The target is a DUF1937 domain-containing protein from Halodesulfovibrio. The site is mostly helical, with exposed leucines among polar and charged side chains, many of them acidic.

Target sequence: MLNIYLTCPYTYSDKSICREQFDVAAQLASQVIASGELIFSPVLLGHPIILQHTSFPTTSYEEWALSAWEKIRHQAESLHSWADALLVVDLEGTSECTQVQLDIALFRKAEKPVRFVKPTHVQNQLVTLLEELKRSKLSRL

Starting design, a 70-residue minibinder: SKSEYITETLKRLSKEVKQPGKWKEVQKELLKLIADESNDFNDEQIKMTAEVSDLINRYGLKDKLEKRKQ

Backbone model:
Amino acid sequence: MLNIYLTCPYTYSDKSICREQFDVAAQLASQVIASGELIFSPVLLGHPIILQHTSFPTTSYEEWALSAWEKIRHQAESLHSWADALLVVDLEGTSECTQVQLDIALFRKAEKPVRFVKPTHVQNQLVTLLEELKRSKLSRL
Amino acid sequence: SKSEYITETLKRLSKEVKQPGKWKEVQKELLKLIADESNDFNDEQIKMTAEVSDLINRYGLKDKLEKRKQ
């Protein structure tokens, strides 16, 4: 059983882009679960929470979303040690997202596998990647 | 030393990001620092990097909102 950390860009200041980013992450996470592995993603935790802005009447959505996202990313840091591998969702803006690039650098420093997944080829690509990662983990035991 | 360079760079970026209109340049420099595989970040430098990333977002939003008022 693999512990998968899923990272992708999250454009907290734009609801429609956030929804697209969340939907891609959720579809990938569903396939990871269906393959018998475990998943964590800051975007999957954070997006439903951030959308509850209506209980926060004194700040704009953008200011609320930024503040909430910072806290969710901080909480997510503890899950790096739990994770066996990093899956990076290759979306527009991934290369410019400092948090995604930091996740990549930290997993590589910890000598944990990093794999990139494009939304358009997810099913075939994901099954193959997960099988490879499981074999690699077992050979290290 | 390389570690001193990383720390001093992160301190400089933390200050520069607060200047009007500088957050994009700071973001580019931070990305270059992260992408350099010869940089071996210690735990404190990881925290500083995360803090600079948060500052980039805060000052980027501040700049966006101020432009909206104009």

All structures and binding effects here are computed, and none is measured. Substitutions always refer to the binder, and each variant is built on the best design so far.

## Variant 1

Ile34, in binder helix 2, rests against target Gln101 and Leu102. In helix 3, Asp54 lies near the like-charged target Glu70, and Lys64 grazes target Ser13. Do Ile34Trp, Asp54Tyr and Lys64Tyr make predicted binding tighter or looser?

Result: Far looser. No reliable complex emerges, so contacts cannot show why.

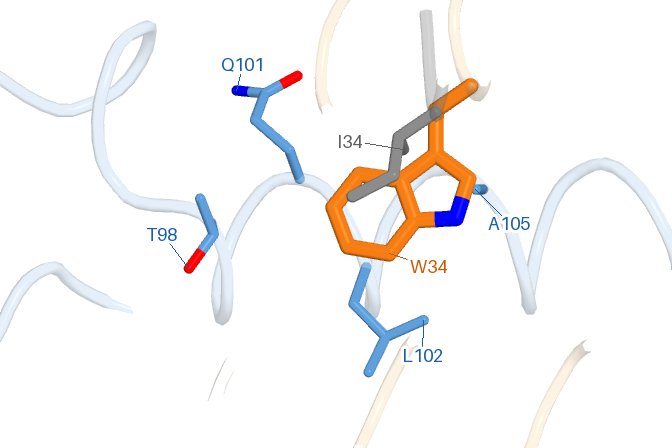
Ile34Trp near target Gln101 and Leu102, with the old side chain gray, the new one orange and target residues blue. Throughout, dashed lines are the polar contacts of just the one model drawn; the discussion ignores those that don't recur across predictions.

## Variant 2

Binder Ile34 meets target Gln101 and Leu102, while in helix 3 Ile46 touches target Leu106 and Ser53 hydrogen-bonds to target Thr98. Would Ile34Tyr, Ile46Tyr and Ser53Leu disrupt modelled binding?

Result: Yes, severely, leaving the binder's placement uncertain. The two rings may crowd the interface, and leucine cannot replace serine's hydrogen bond.

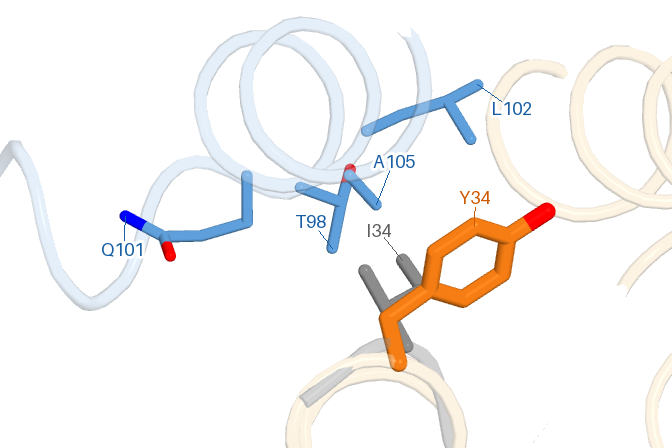
Ile34Tyr near target Gln101 and Leu102, overlaid on the earlier design's pose.

## Variant 3

Val17, in binder helix 1, has no lasting target contact. In helix 3, Thr49 touches target Leu102 and Lys64 skims target Ser13. Are Val17Ile, Thr49Ile and Lys64Tyr expected to increase affinity?

Result: Yes, an increase is expected, and all three are carried forward. Their contacts stay much the same, though binder Leu65 now reaches target Glu62. The contacts offer no clear explanation for the gain.

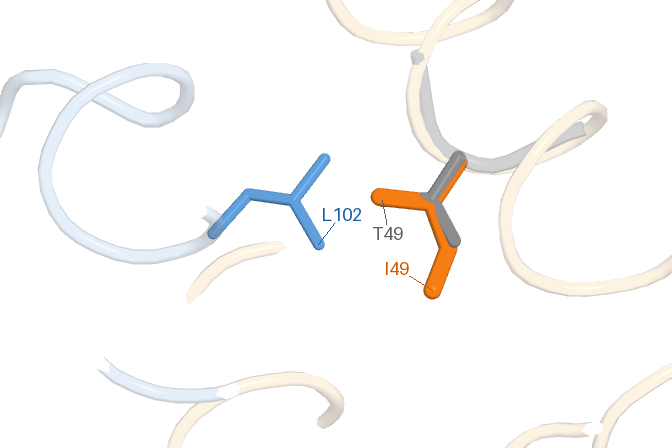
Thr49Ile beside target Leu102.

## Variant 4

In helix 2, Leu31 nestles against target Glu96, Thr98 and Gln101, and Asp40 forms a salt bridge with target Lys109. Leu61, in helix 3, covers target Glu62 and Leu66. Do Leu31Ile, Asp40Glu and Leu61Tyr enhance predicted binding?

Result: No, they reduce it greatly. The tyrosine hydrogen-bonds to target Ser60 and the Glu63 backbone, but the salt bridge disappears, Ile31 misses target Gln101, and binder Ile34 loses target Leu102. The losses along helix 2 may outweigh the new bonds.

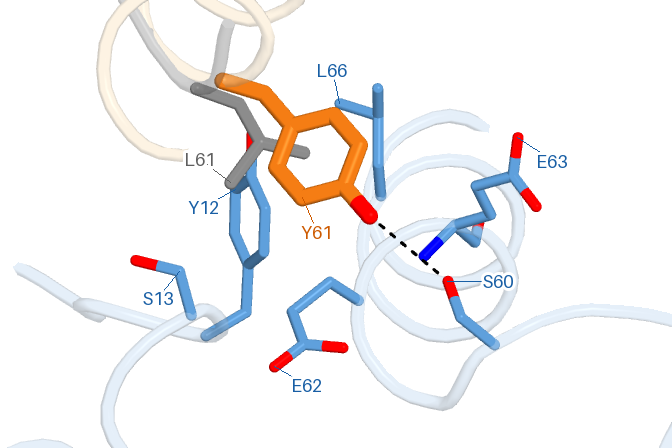
Leu61Tyr among target Ser60, Glu62, Glu63 and Leu66.

## Variant 5

Binder Glu37 and Tyr64 brush target Arg108 and Ser13, respectively. The backbone of binder loop residue Phe41 hydrogen-bonds to target Lys109, and binder Ile49 meets target Leu102. With Glu37Arg, Phe41Gln, Ile49Gln and Tyr64Leu, is modelled binding tighter or looser?

Result: Much looser, with no dependable bound structure. Possibly the glutamines sacrifice hydrophobic packing while the new arginine repels target Arg108.

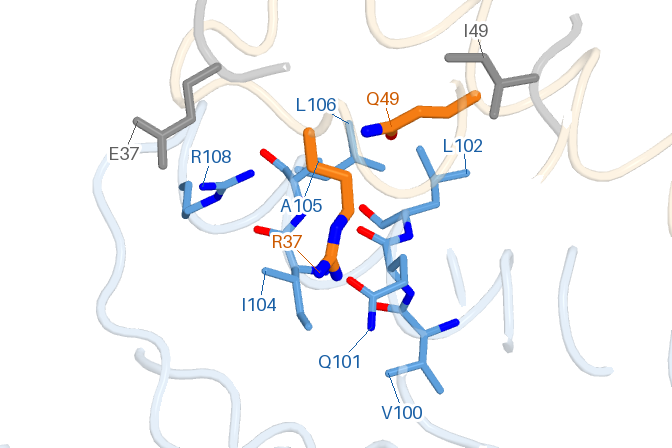
Ile49Gln and Glu37Arg near target Leu102 and Arg108, superimposed on the earlier design's pose.

## Variant 6

Along helix 3, Ile49 touches target Leu102, Ser53 hydrogen-bonds to target Thr98, and Leu65 leans on target Glu62. Would Ile49Leu, Ser53Gln and Leu65His disrupt predicted binding?

Result: Yes, badly. Glutamine may be too long for serine's place, but the complex is too uncertain to confirm this.

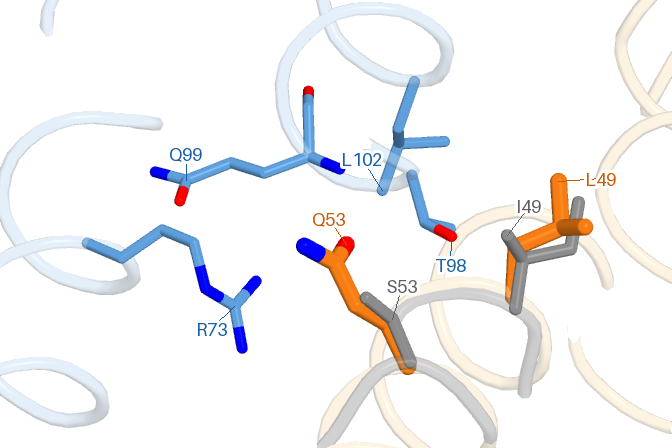
Ser53Gln and Ile49Leu near target Thr98, Gln99 and Leu102.

## Variant 7

Binder Ile34 contacts target Gln101 and Leu102, and Asp54 contacts target Glu70 and His74. Binder Arg58 pairs with target Glu70 and, like binder Leu61, touches target Leu66. Are Ile34Thr, Asp54Tyr, Arg58His and Leu61Tyr expected to raise affinity?

Result: No, a large drop is expected, and the binder cannot be placed reliably. Reduced hydrophobic surface at position 34 is one possible contributor.

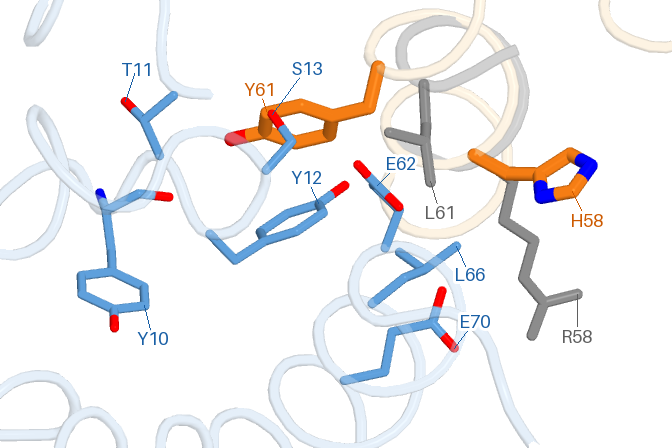
Leu61Tyr and Arg58His near target Glu62, Leu66 and Glu70, overlaid on the earlier design's pose.

## Variant 8

Binder Ile34 sits against target Gln101 and Leu102, and Leu65 against target Glu62. Binder Glu37 and Ile56 just reach target Arg108 and Thr98, respectively. Do Ile34Val, Glu37Asp, Ile56Glu and Leu65Val enhance computed binding?

Result: No, it falls sharply. Asp37 gains a salt bridge to target Arg108, and Glu56 a hydrogen bond to target Thr98. However, the shorter valines miss target Leu102 and Glu62, and binder Gln27 and Ser53 lose their hydrogen bonds. The new polar contacts apparently cannot compensate.

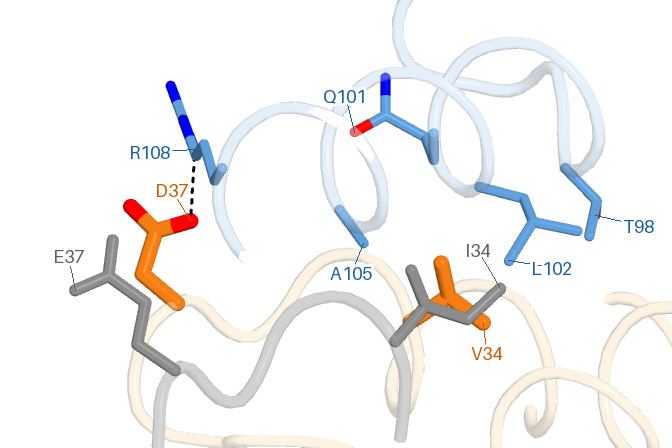
Ile34Val and Glu37Asp near target Gln101, Leu102 and Arg108.

## Variant 9

Binder Leu31 touches target Glu96, Thr98 and Gln101. Binder Ala35 has no steady partner, and Ser53 hydrogen-bonds to target Thr98. Do Leu31Met, Ala35Val and Ser53Ala tighten or loosen predicted binding?

Result: They loosen it greatly. Met31 adds target Cys97 and Val35 reaches target Gln101, but Ala53 has no hydroxyl to offer. Binder Gln27 and Leu30 also lose their contacts, suggesting a disturbed fit around target Thr98.

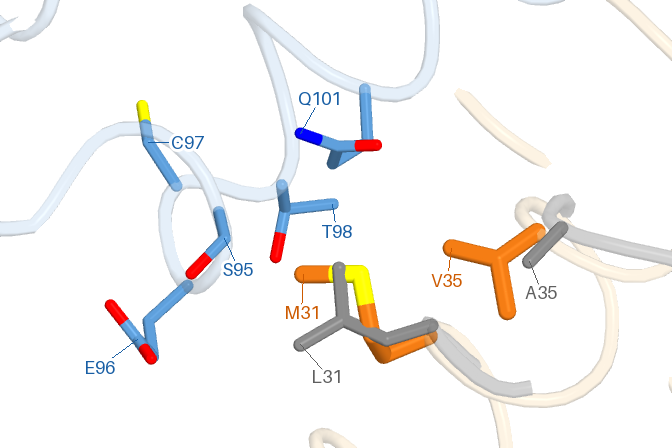
Leu31Met and Ala35Val near target Glu96, Cys97, Thr98 and Gln101.

## Variant 10

Binder Ile34 covers target Gln101 and Leu102, Leu61 covers target Glu62 and Leu66, and Tyr64 grazes target Ser13. Would Ile34Gln, Leu61Tyr and Tyr64Leu disrupt modelled binding?

Result: Yes, strongly. Gln34 hydrogen-bonds to the backbone of target Thr98 but leaves Leu102. The new tyrosine meets target Tyr12 and Ser13 but leaves Leu66. Reduced packing on both target leucines is a plausible cause.

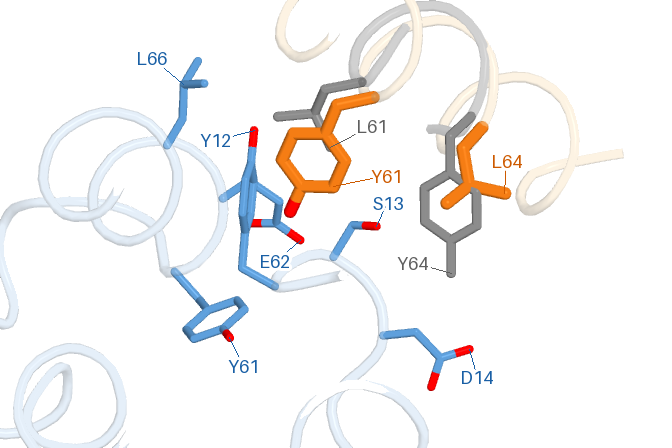
Leu61Tyr and Tyr64Leu near target Tyr12, Ser13, Glu62 and Leu66.

## Variant 11

Binder Ser38 has no lasting contact, Ile49 meets target Leu102, and Ala50 only skims target His74, Glu77 and Leu102. Binder Arg58 touches target Leu66 and pairs with Glu70. Are Ser38Ala, Ile49Thr, Ala50Arg and Arg58Tyr expected to increase affinity?

Result: Yes, an increase is expected. All four are kept, which restores the original Thr49. Arg50 forms salt bridges with target Glu77 and Asp103, hydrogen-bonds to Gln99 and lies along Leu102. Tyr58 spreads over target Glu62, Glu63 and Leu66, while Ala38 makes only faint contact. A long, positive side chain reaching two acids probably helps, though its effect is not isolated.

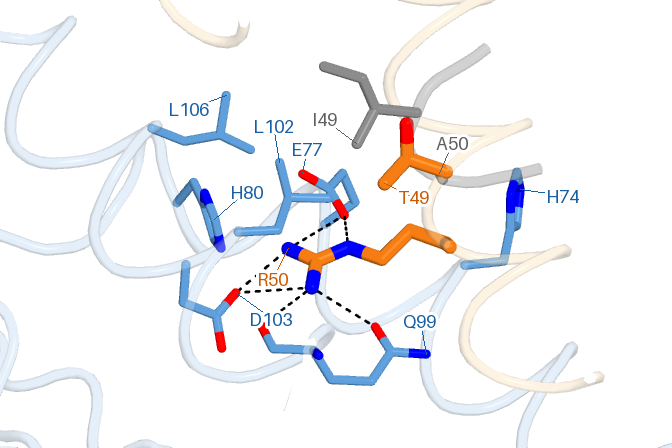
Ala50Arg and Ile49Thr among target Glu77, Gln99, Leu102 and Asp103.

## Variant 12

In helix 3, Asp54 touches target Glu70 and hydrogen-bonds to target Gln99, Asn57 rests on target Tyr12, and Gly60 has no steady partner. Do Asp54Asn, Asn57Asp and Gly60Ala enhance predicted binding?

Result: Yes, and this becomes the best design so far. Asn54 touches target Leu66 and hydrogen-bonds to its backbone, Asp57 stays on target Tyr12, and Ala60 brushes target Ser13. Binder Ser53 gains hydrogen bonds to target Gln99. A neutral amide may suit the acidic surroundings of position 54, and alanine may steady the helix.

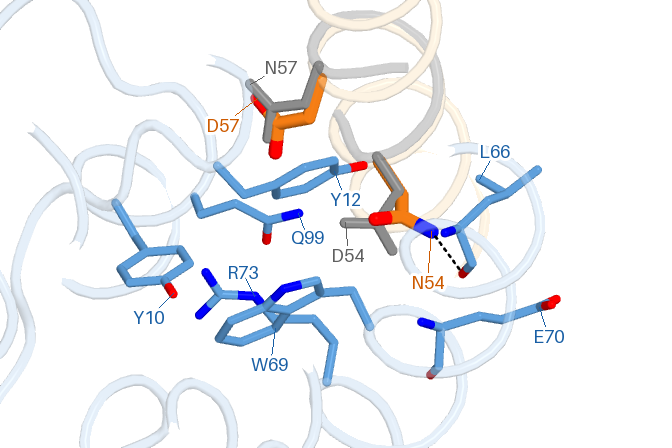
Asp54Asn and Asn57Asp near target Tyr12, Leu66, Glu70 and Gln99.

## Variant 13

Binder Leu31 meets target Glu96, Thr98 and Gln101, Ile46 meets target Leu106, and Arg50 bridges target Glu77 and Asp103. With Leu31Tyr, Ile46Leu and Arg50Ala, is computed binding tighter or looser?

Result: Far looser, with no trustworthy complex. Alanine cannot form salt bridges, but earlier designs dock with Ala50, so the other substitutions probably contribute.

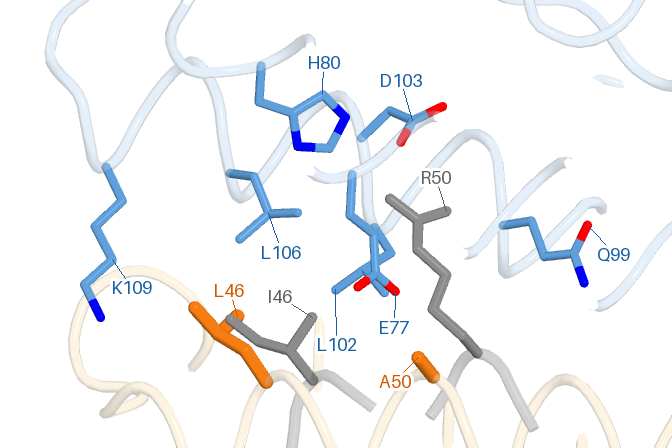
Arg50Ala and Ile46Leu near target Glu77, Asp103 and Leu106.

## Variant 14

Binder Ala38 grazes target Ala105 and Lys109, Thr49 touches target Leu102, Ser53 hydrogen-bonds to target Thr98 and Gln99, and Tyr64 rests on target Ser13. Would Ala38Leu, Thr49His, Ser53Thr and Tyr64Phe disrupt predicted binding?

Result: Yes, severely. Leu38 gains packing and His49 keeps its partner, but Thr53 makes none of serine's hydrogen bonds, and Phe64 only skims target Ser13. Binder Ile34 and Phe41 both lose target Leu102. Added bulk may be wedging the interface apart.

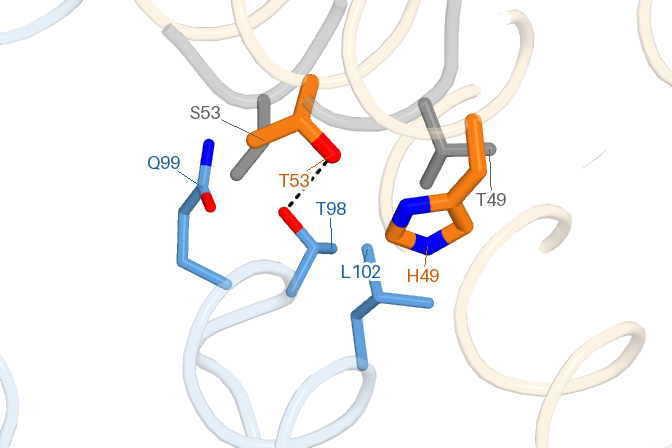
Ser53Thr and Thr49His beside target Thr98, Gln99 and Leu102.

## Variant 15

Binder Arg50 pairs with target Glu77 and Asp103, Asn54 bonds to the target Leu66 backbone, and Tyr58 covers target Glu62, Glu63 and Leu66. Are Arg50Gln, Asn54Asp and Tyr58Met expected to raise affinity?

Result: No, a decrease is expected. Gln50 hardly reaches the target, and Met58 retains only target Leu66. Asp54 pairs with target Arg73 but brings negative charge near target Glu70. Poorer charge matching and reduced packing may share the blame.

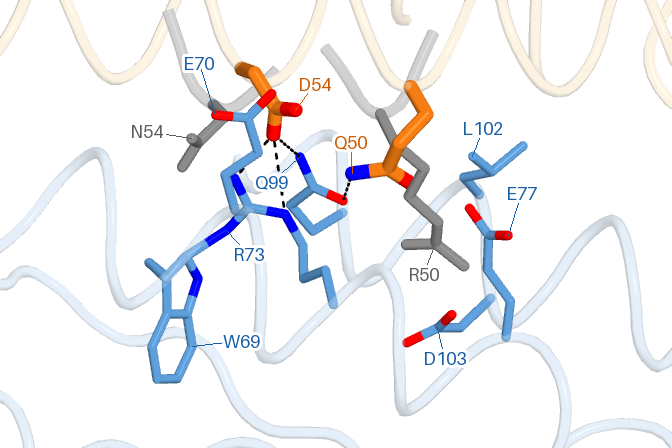
Arg50Gln and Asn54Asp near target Glu70, Arg73, Glu77 and Asp103.

## Variant 16

Binder Leu31 lies against target Glu96, Thr98 and Gln101, and Arg50 links target Glu77, Gln99 and Asp103. Binder Asp57 and Lys62 touch target Tyr12 and Glu62, respectively. Do Leu31Phe, Arg50Lys, Asp57Ile and Lys62Val enhance modelled binding?

Result: No, it drops steeply, and no convincing complex forms. Lysine keeps the charge but lacks arginine's broad hydrogen-bonding group, and phenylalanine may fit poorly at position 31. Both explanations are tentative.

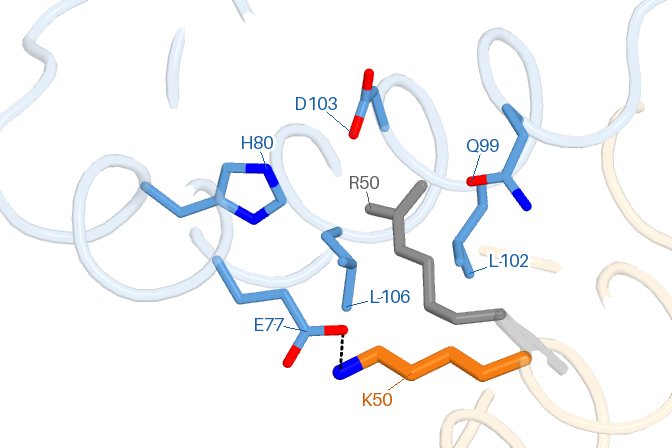
Arg50Lys near target Glu77, Gln99 and Asp103.

## What this target wants

The best design overall is variant 12, predicted to bind far better than the start, with a confidently modelled interface. It carries Val17Ile, Ser38Ala, Ala50Arg, Asp54Asn, Asn57Asp, Arg58Tyr, Gly60Ala and Lys64Tyr.

Final sequence: SKSEYITETLKRLSKEIKQPGKWKEVQKELLKLIADEANDFNDEQIKMTREVSNLIDYYALKDYLEKRKQ

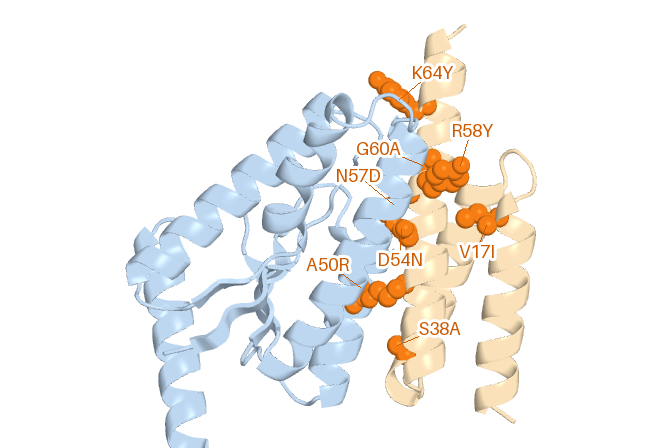
The final complex, with the target pale blue, the binder pale orange and side chains that differ from the start as orange spheres.

Because substitutions come in groups, preferences at single positions are inferences. The predictions favor a hydrophobic face of binder Leu30, Leu31, Ile34, Phe41 and Ile46 against target Thr98, Gln101, Leu102 and Leu106. Beside it, they favor arginine at binder position 50 to reach target Glu77 and Asp103, and a small serine at 53 to hydrogen-bond with target Thr98 and Gln99. Position 49 accepts threonine or isoleucine. Farther along helix 3, neutral Asn54 and aromatic Tyr58 suit the acidic surface around target Leu66, while binder Leu61 and Leu65 rest against target Glu62.

The predictions argue against replacing binder Leu31, Ile34 or Ser53, even with similar residues, and against giving up Arg50 or putting tyrosine at position 61. They also disfavor trading snug packing on the target's leucines for extra polar contacts.